# Fitting a minibinder to a charged surface of glyoxalase

How do you hold on to a surface that is so comfortable in water? Our site, on a glyoxalase from Flavobacteriaceae, consists of helices and loops rich in charged and polar side chains. A binder has to repay the cost of displacing their water, with little exposed hydrophobic surface to help.

Here is the target: MSVNSRDEKIIQIRPEISSAQVLGDTSSIEAFQNTVLRPLLKFQNEHIVSTFLTELKNKKQDFNQLNNLEKTSSIDNHFKSNMALKQQLLGIVIGLFTAKELITYHKDSSIFNKRIFSMLKERLKDQLISLN

And here is our starting minibinder, 67 residues long: HEDPGAAGRTLRELAAELADLVARGAPEEELEEAFVEYRAQLKEKKYKSQAFDIYMKLLTKWDVLNQ

Here is the predicted structure of the unmutated complex.
């Protein structure tokens, strides 16, 4: 009874993505990507960016002084080897799954994690790297 | 010479067209059609991971630009 109320609120806060219905495939990781992950990453965008930049500041890495290639390498390297940051960012996304979505995720978490980290990494690049 | 139509275009050509539409901020309907076409070609050609990665990068950029 109360579980349905939480999940209803979680769905209601998600931004609408008009293309998700057209691109989705209900039987694949891509359907989950389009209907769950894309809305949640948009919703959590500011927390994703702030968490990444705070980590770099705490490690005394001056991200803003890097050129575009160095910024790309910095983001790539953190997703390669900074396990604490990766788990924190993953928690920001997973924490807003519905009960059904969490069950789906746990059936193939390795595959879903790979997709989530790829999407997080690309979002950070698009938010933090200016292209001229 | 006649174009063979959508079935004759390469994934590279479709990706370049899609990237241009995203960068120009093309109308939502036009972008939706282009993403649908590119995704359909990825499925039909049993895409390699590199081609799907390009699709994902462009989709993410579109989502970011609509923030």
């Amino acid at each position: 009874m109360s579980v349905n109320s939480r999940d209803e609120k979680i769905i209601q806060i998600r931004p609408e993505i008009s293309s998700a219905q057209v691109l989705g495939d209900t039987s694949s990781i891509e359907a989950f990507q389009n209907t769950v992950l894309r809305p949640l990453l948009k919703f959590q965008n500011e927390h994703i960016v702030s968490t990444f930049l705070t980590e770099l500041k705490n490690k005394k890495q001056d991200f803003n002084q890097l050129n575009n290639l160095e910024k790309t390498s910095s983001i790539d390297n953190h997703f390669k080897s900074n396990m604490a940051l990766k788990q924190q960012l993953l928690g920001i996304v997973i924490g807003l799954f519905t009960a059904k979505e969490l069950i789906t995720y746990h059936k193939d978490s390795s595959i879903f994690n790979k997709r989530i980290f790829s999407m997080l990494k690309e979002r950070l690049k698009d938010q933090l790297i200016s292209l001229n | 010479h006649e174009d063979p139509g959508a079935a004759g275009r390469t994934l590279r050509e479709l990706a370049a067209e899609l990237a241009d539409l995203v960068a120009r901020g093309a109308p939502e309907e036009e972008l939706e059609e282009a993403f649908v076409e590119y995704r359909a070609q990825l499925k039909e050609k049993k895409y390699k991971s590199q081609a799907f990665d390009i699709y994902m990068k462009l989709l993410t950029k579109w989502d970011v630009l609509n923030q």

Every structure and every gain or loss in binding comes from computation, and none has been checked by experiment. Each step makes substitutions in the best binder so far, which we call the working design.

## 1. Position 52

We begin in the binder's third helix, with F to L at position 52. Binding-wise, the variant is predicted to be impaired. F52 rests against the target's R115, and with leucine the binder cannot be placed reliably. A flat ring may suit that arginine better, and we keep phenylalanine.

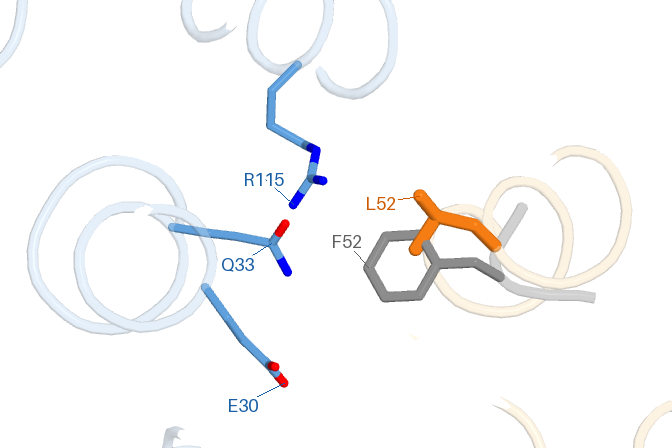
F to L at position 52, with the old side chain gray, the new one orange, and target residues E30, Q33 and R115 blue. These views use one predicted model apiece and draw its polar contacts as dashes; the description keeps to bonds found in a majority of the models.

## 2. Position 62

We set W to F at position 62 against the working design, and its predicted binding is far inferior. W62, in the third helix, touches the target's loop at S19. The variant has no dependable placement, so we can only infer that the smaller ring covers too little.

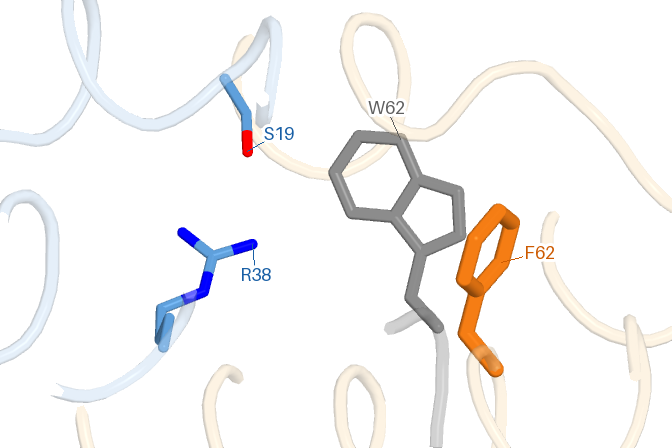
W to F at position 62, overlaid on the earlier pose, with target S19 and R38.

## 3. Position 63

Against the target, D to E at position 63 is predicted to perform far worse. D63, also in the third helix, forms a salt bridge with target R38. Glutamate keeps the charge, yet the complex becomes uncertain, which suggests that reach matters here too.

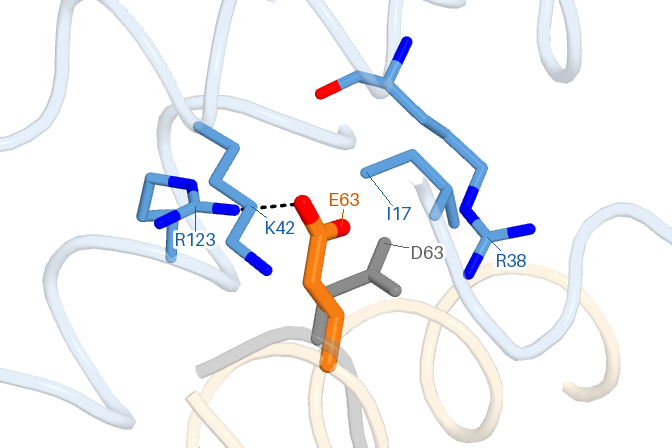
D to E at position 63, among target I17, R38, K42 and R123.

## 4. Positions 28 and 32

In the second helix, we take E to R at position 28 with E to D at position 32. Modelled binding is impaired. Both glutamates hydrogen-bond to target S18, and E32 also leans on target S19. The variant finds no clear seat, and we cannot separate the charge reversal from the shortening.

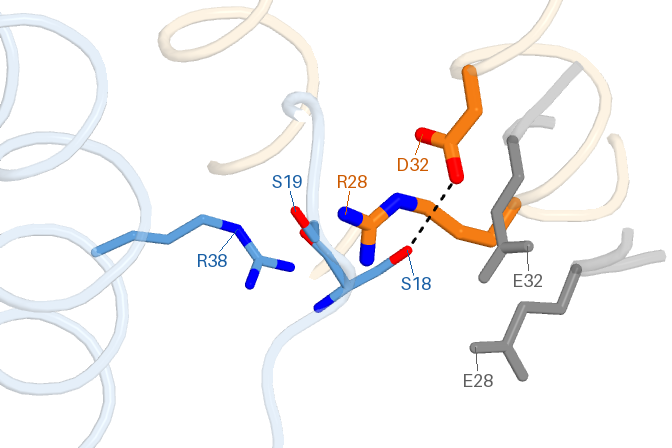
E to R at position 28 and E to D at position 32, with target S18, S19 and R38.

## 5. Positions 61 and 67

Next come K to N at position 61 and Q to L at position 67. Compared with the working design, computed binding is far inferior. K61, in the third helix, holds target D126 through a salt bridge and a backbone hydrogen bond, while the terminal Q67 touches target K42. The new contacts are unresolved, and either substitution could be responsible.

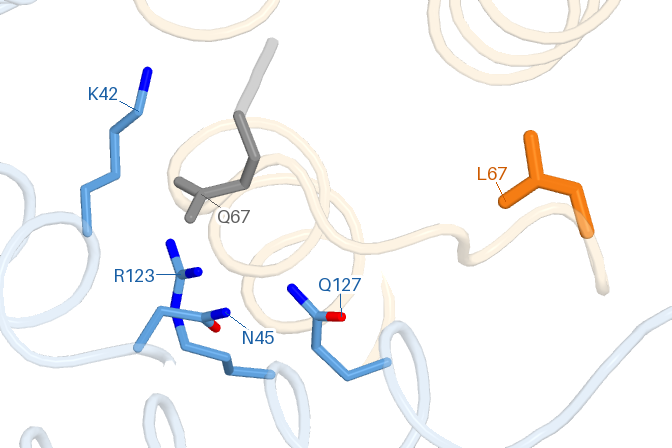
Q to L at position 67, overlaid on the earlier pose, with target K42, N45, R123 and Q127.

## 6. Position 63

D to Y at position 63 performs far worse in the prediction. A bulky, neutral ring cannot reproduce aspartate's salt bridge to target R38, and no convincing complex emerges. Together with step 3, this suggests a need for both negative charge and a short side chain.

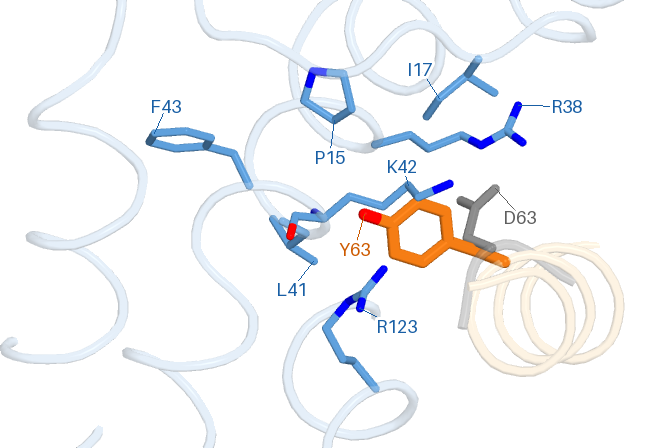
D to Y at position 63, overlaid on the earlier pose, with target residues including I17, R38, K42 and R123.

## 7. Position 55

With Y to I at position 55, predicted binding is severely impaired. From the third helix, Y55 hydrogen-bonds to target E30. Isoleucine has neither the hydroxyl nor the ring, and without a trustworthy structure we cannot say which is missed more.

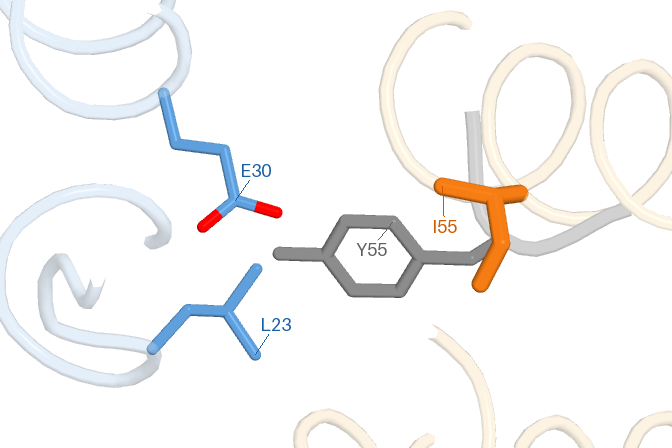
Y to I at position 55, near target L23 and E30.

## 8. Position 66

We compare N to Y at position 66 with the working design, and its modelled binding is inferior. N66, at the end of the third helix, only grazes target K42, and the variant's placement is uncertain. So faint a contact does not explain the loss.

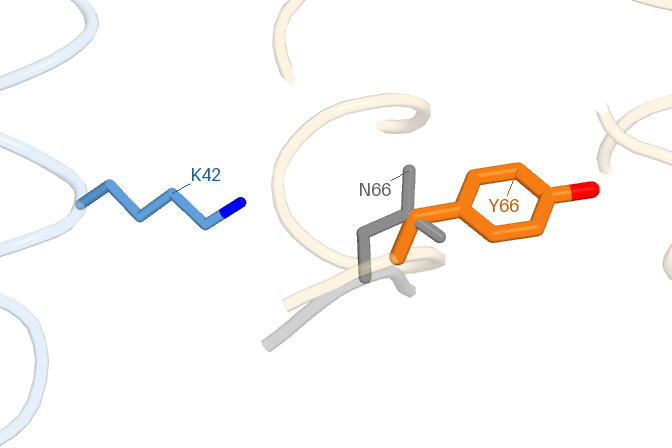
N to Y at position 66, beside target K42.

## 9. Position 61

Against the target, K to M at position 61 is expected to perform far worse. Methionine is long and flexible like lysine, but cannot form the salt bridge with target D126. The binder no longer settles clearly, and the missing charge is the likely reason.

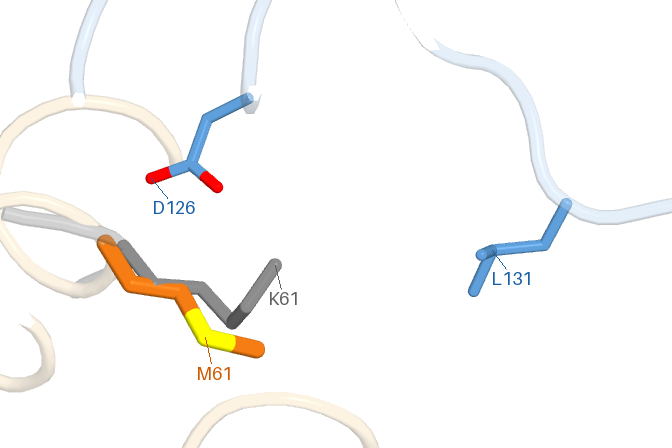
K to M at position 61, with target D126 and L131.

## 10. Position 52

For F to I at position 52, computed binding is impaired. As with leucine, we give up the ring that lies against target R115 and get no reliable arrangement in return. Hydrophobicity alone seems insufficient here. Our working design is still the starting sequence.

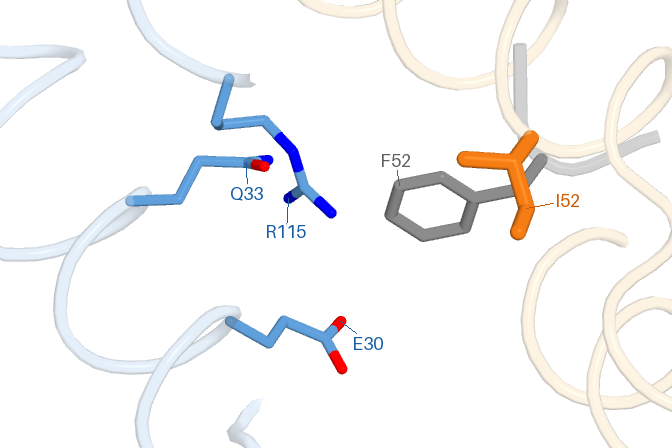
F to I at position 52, with target E30, Q33 and R115.

## 11. Position 64

We set V to I at position 64 against the working design, and its predicted binding is superior. Both side chains nestle against target R123, D126 and Q127 from the third helix, so the extra carbon may simply fill that space better.

Elsewhere, binder R39 gains packing and a backbone hydrogen bond with target L23, while giving up its packing against target E30. Binder D63 gains a backbone hydrogen bond with target K42. Binder K57 leaves target E122, and binder K61 loses its backbone hydrogen bond with target D126. We carry I64 forward.

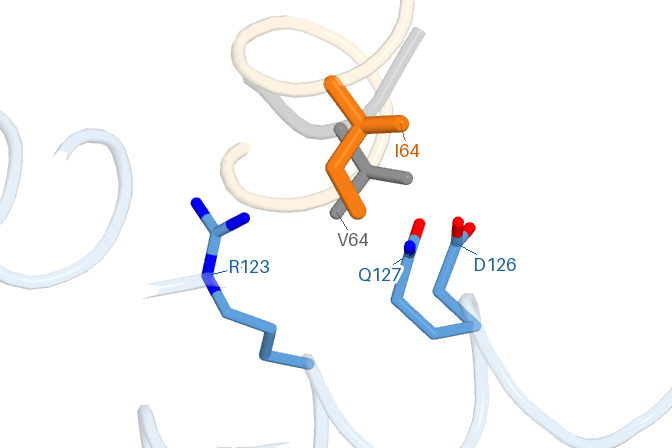
V to I at position 64, with target R123, D126 and Q127.

## 12. Positions 10 and 52

Now take T to I at position 10 with F to W at position 52. The pair is predicted to perform far worse. T10, in the first helix, has no lasting contact with the target, whereas F52 meets target R115. With the variant's placement unresolved, we cannot assign the loss to either substitution, and we keep neither.

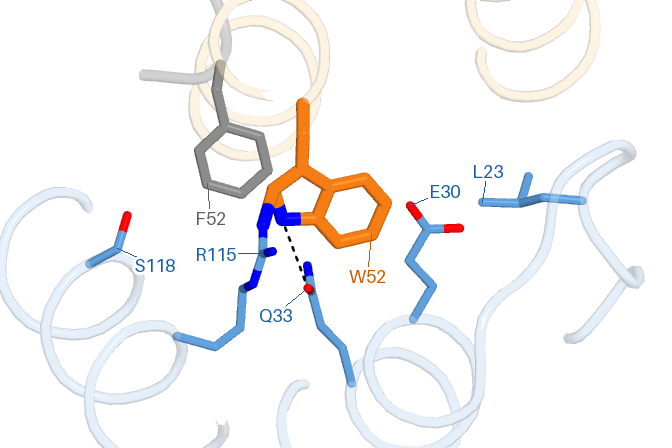
F to W at position 52, with target L23, E30, Q33, R115 and S118.

## 13. Positions 28 and 52

Here E to H at position 28 accompanies F to W at position 52. Binding-wise, the variant is predicted to be improved. H28 preserves the hydrogen bond to target S18 and adds packing against S18 and S19. The binder shifts, and W52 trades target R115 for T26, E30 and N34, with a hydrogen bond to target Q33. Tryptophan's broad ring and NH donor plausibly suit this polar patch.

Meanwhile, binder R39 moves from target L23 to the backbone of target D25. Binder K57 regains target E122, binder K61 settles against target D126, and binder M56 leaves target R115. We keep both substitutions, crediting neither alone, since the same tryptophan also appears in step 12.

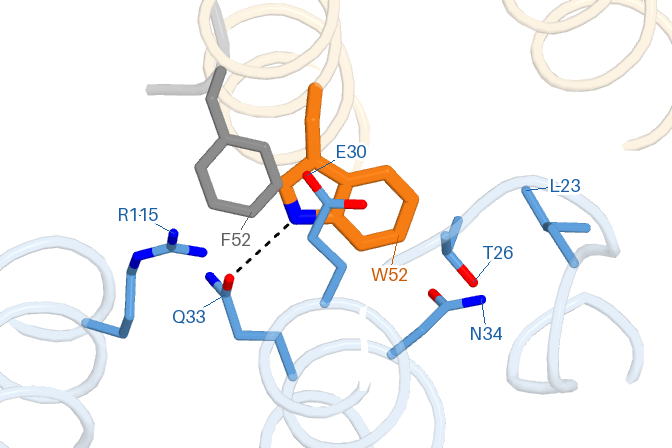
F to W at position 52, with the old binder overlaid on the new pose, among target residues including T26, E30, Q33 and N34.

## 14. Positions 28 and 55

We weigh H to Q at position 28, plus Y to L at position 55, against the working design. Modelled binding is far inferior. H28 engages target S18 and S19, while Y55 by now has no persistent target partner. The variant yields no credible complex. Losing histidine's contacts may matter, but tyrosine could also be supporting the binder's own structure.

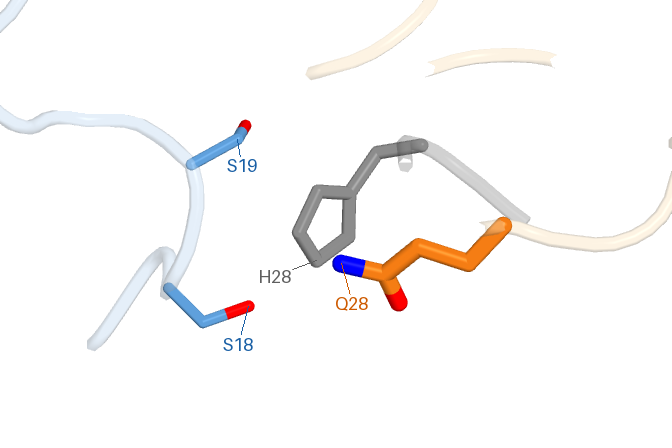
H to Q at position 28, overlaid on the earlier pose, with target S18 and S19.

## 15. Position 64

I to V at position 64 is predicted to perform far worse than the working design. Valine still touches target R123, D126 and Q127, but binder R39 loses its hydrogen bond to the backbone of target D25. This agrees with step 11: fuller packing here may steady distant parts of the interface. Isoleucine stays.

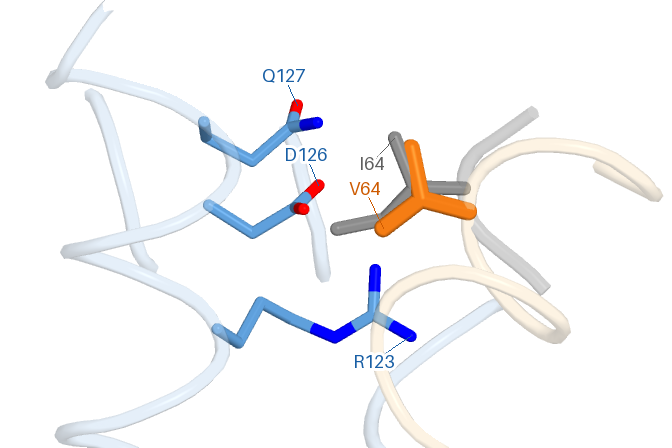
I to V at position 64, with target R123, D126 and Q127.

## 16. Position 61

With K to N at position 61, this time alone, computed binding is severely impaired. Lysine lies along target D126 and pairs with its charge, whereas the short, neutral asparagine leaves the complex ill defined. As with methionine, the lost positive charge is the simplest explanation.

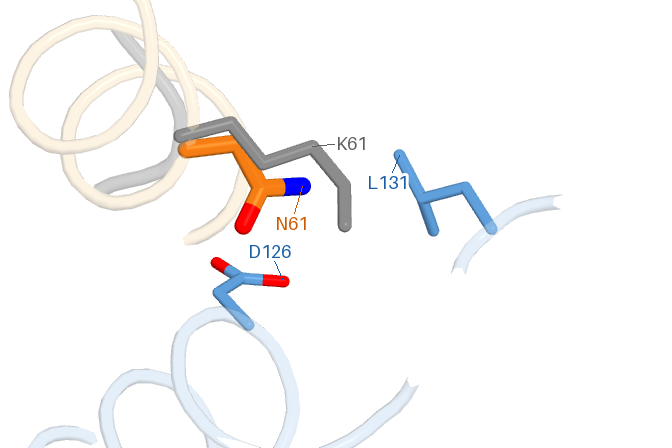
K to N at position 61, overlaid on the earlier pose, with target D126 and L131.

## 17. Positions 39 and 64

We compare R to H at position 39, plus I to K at position 64, with the working design. Predicted binding is far inferior. From the second helix, R39 bonds to the backbone of target D25 and forms a salt bridge with target E30. Histidine is shorter and mostly neutral, while lysine would put a positive charge where I64 meets target R123. Either could hurt, and no reliable structure separates them.

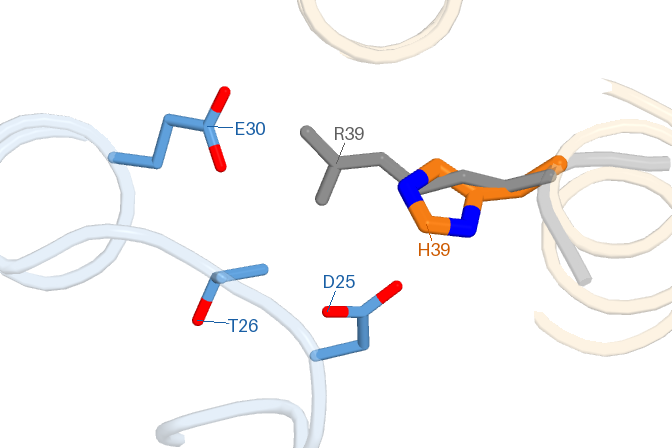
R to H at position 39, overlaid on the earlier pose, with target D25, T26 and E30.

## 18. Position 59

Against the target, L to T at position 59 is predicted to perform better. Both residues touch target R38 from the third helix, and the gains appear elsewhere: binder H28 now rests against R38, binder F35 against target T26, and binder W52 against target Q33. Perhaps the smaller, more polar threonine lets the surfaces close in. We carry T59 forward.

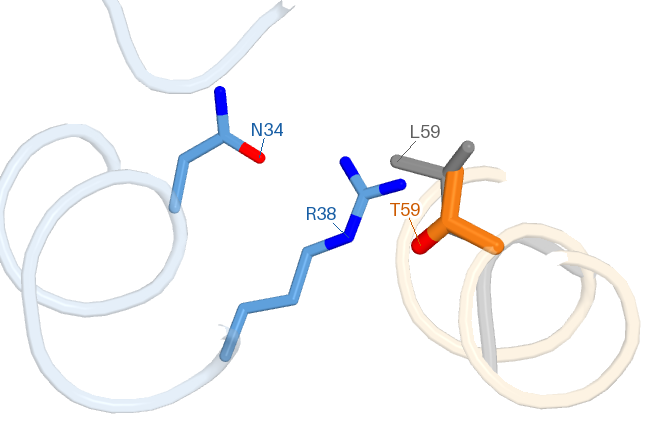
L to T at position 59, with target N34 and R38.

## 19. Position 57

With K to Y at position 57, in the third helix, modelled binding is severely impaired. Tyrosine still lies against target E122, but binder H28 loses its hydrogen bond and packing with target R38, and binder F35 parts from target T26. Lysine's charge near the glutamate may help orient the whole binder, so we retain it.

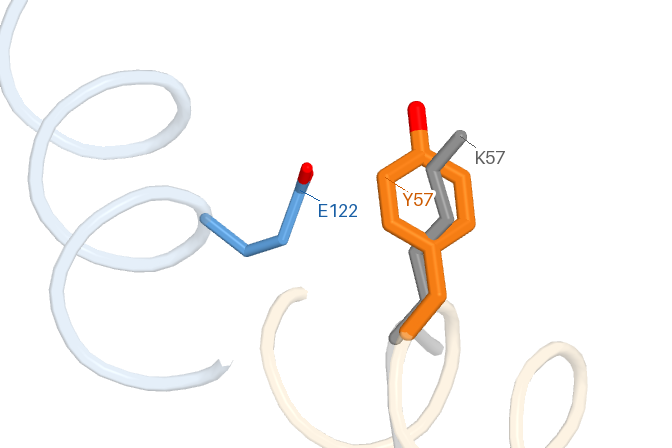
K to Y at position 57, beside target E122.

## What this target wants

The best design is the one from step 18: HEDPGAAGRTLRELAAELADLVARGAPHEELEEAFVEYRAQLKEKKYKSQAWDIYMKLTTKWDILNQ

It carries E to H at position 28, F to W at position 52, L to T at position 59 and V to I at position 64. Its predicted binding is far better than the start's, and its interface is modelled with confidence.

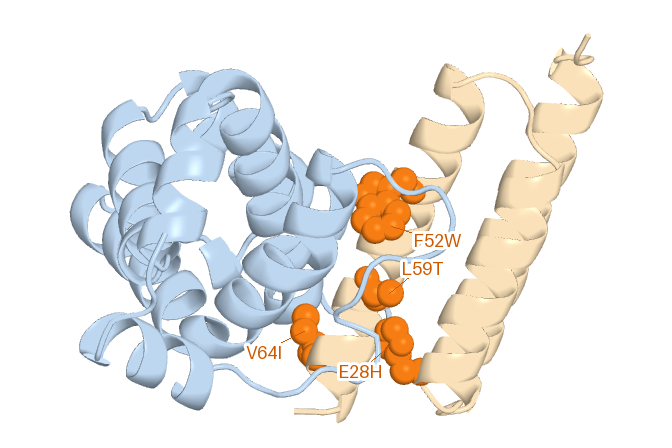
The final complex, with the target pale blue, the binder pale orange, and side chains that differ from the start as orange spheres.

First, the predictions favor complementary charges of suitable length. That means a short acid at binder position 63 for target R38, lysine at 61 for target D126, and lysine at 57 beside target E122. In the final model, binder R39 also forms salt bridges with target D25 and E30, and binder K48 with D25.

Second, they favor carefully sized packing: isoleucine at 64 against target R123, D126 and Q127, and the smaller threonine at 59 against target R38. They favor histidine at 28 and tryptophan at 52 as a pair, with histidine ending up at target R38 and tryptophan across target T26, E30, Q33 and N34. They also favor retaining binder Y55 and W62.

What they disfavor is removing the charge at 57 or 61, enlarging 63, shrinking 62 or 64, or replacing the rings at 52 and 55 with branched aliphatic chains. On this polar surface, a single carbon more or less can change predicted binding greatly.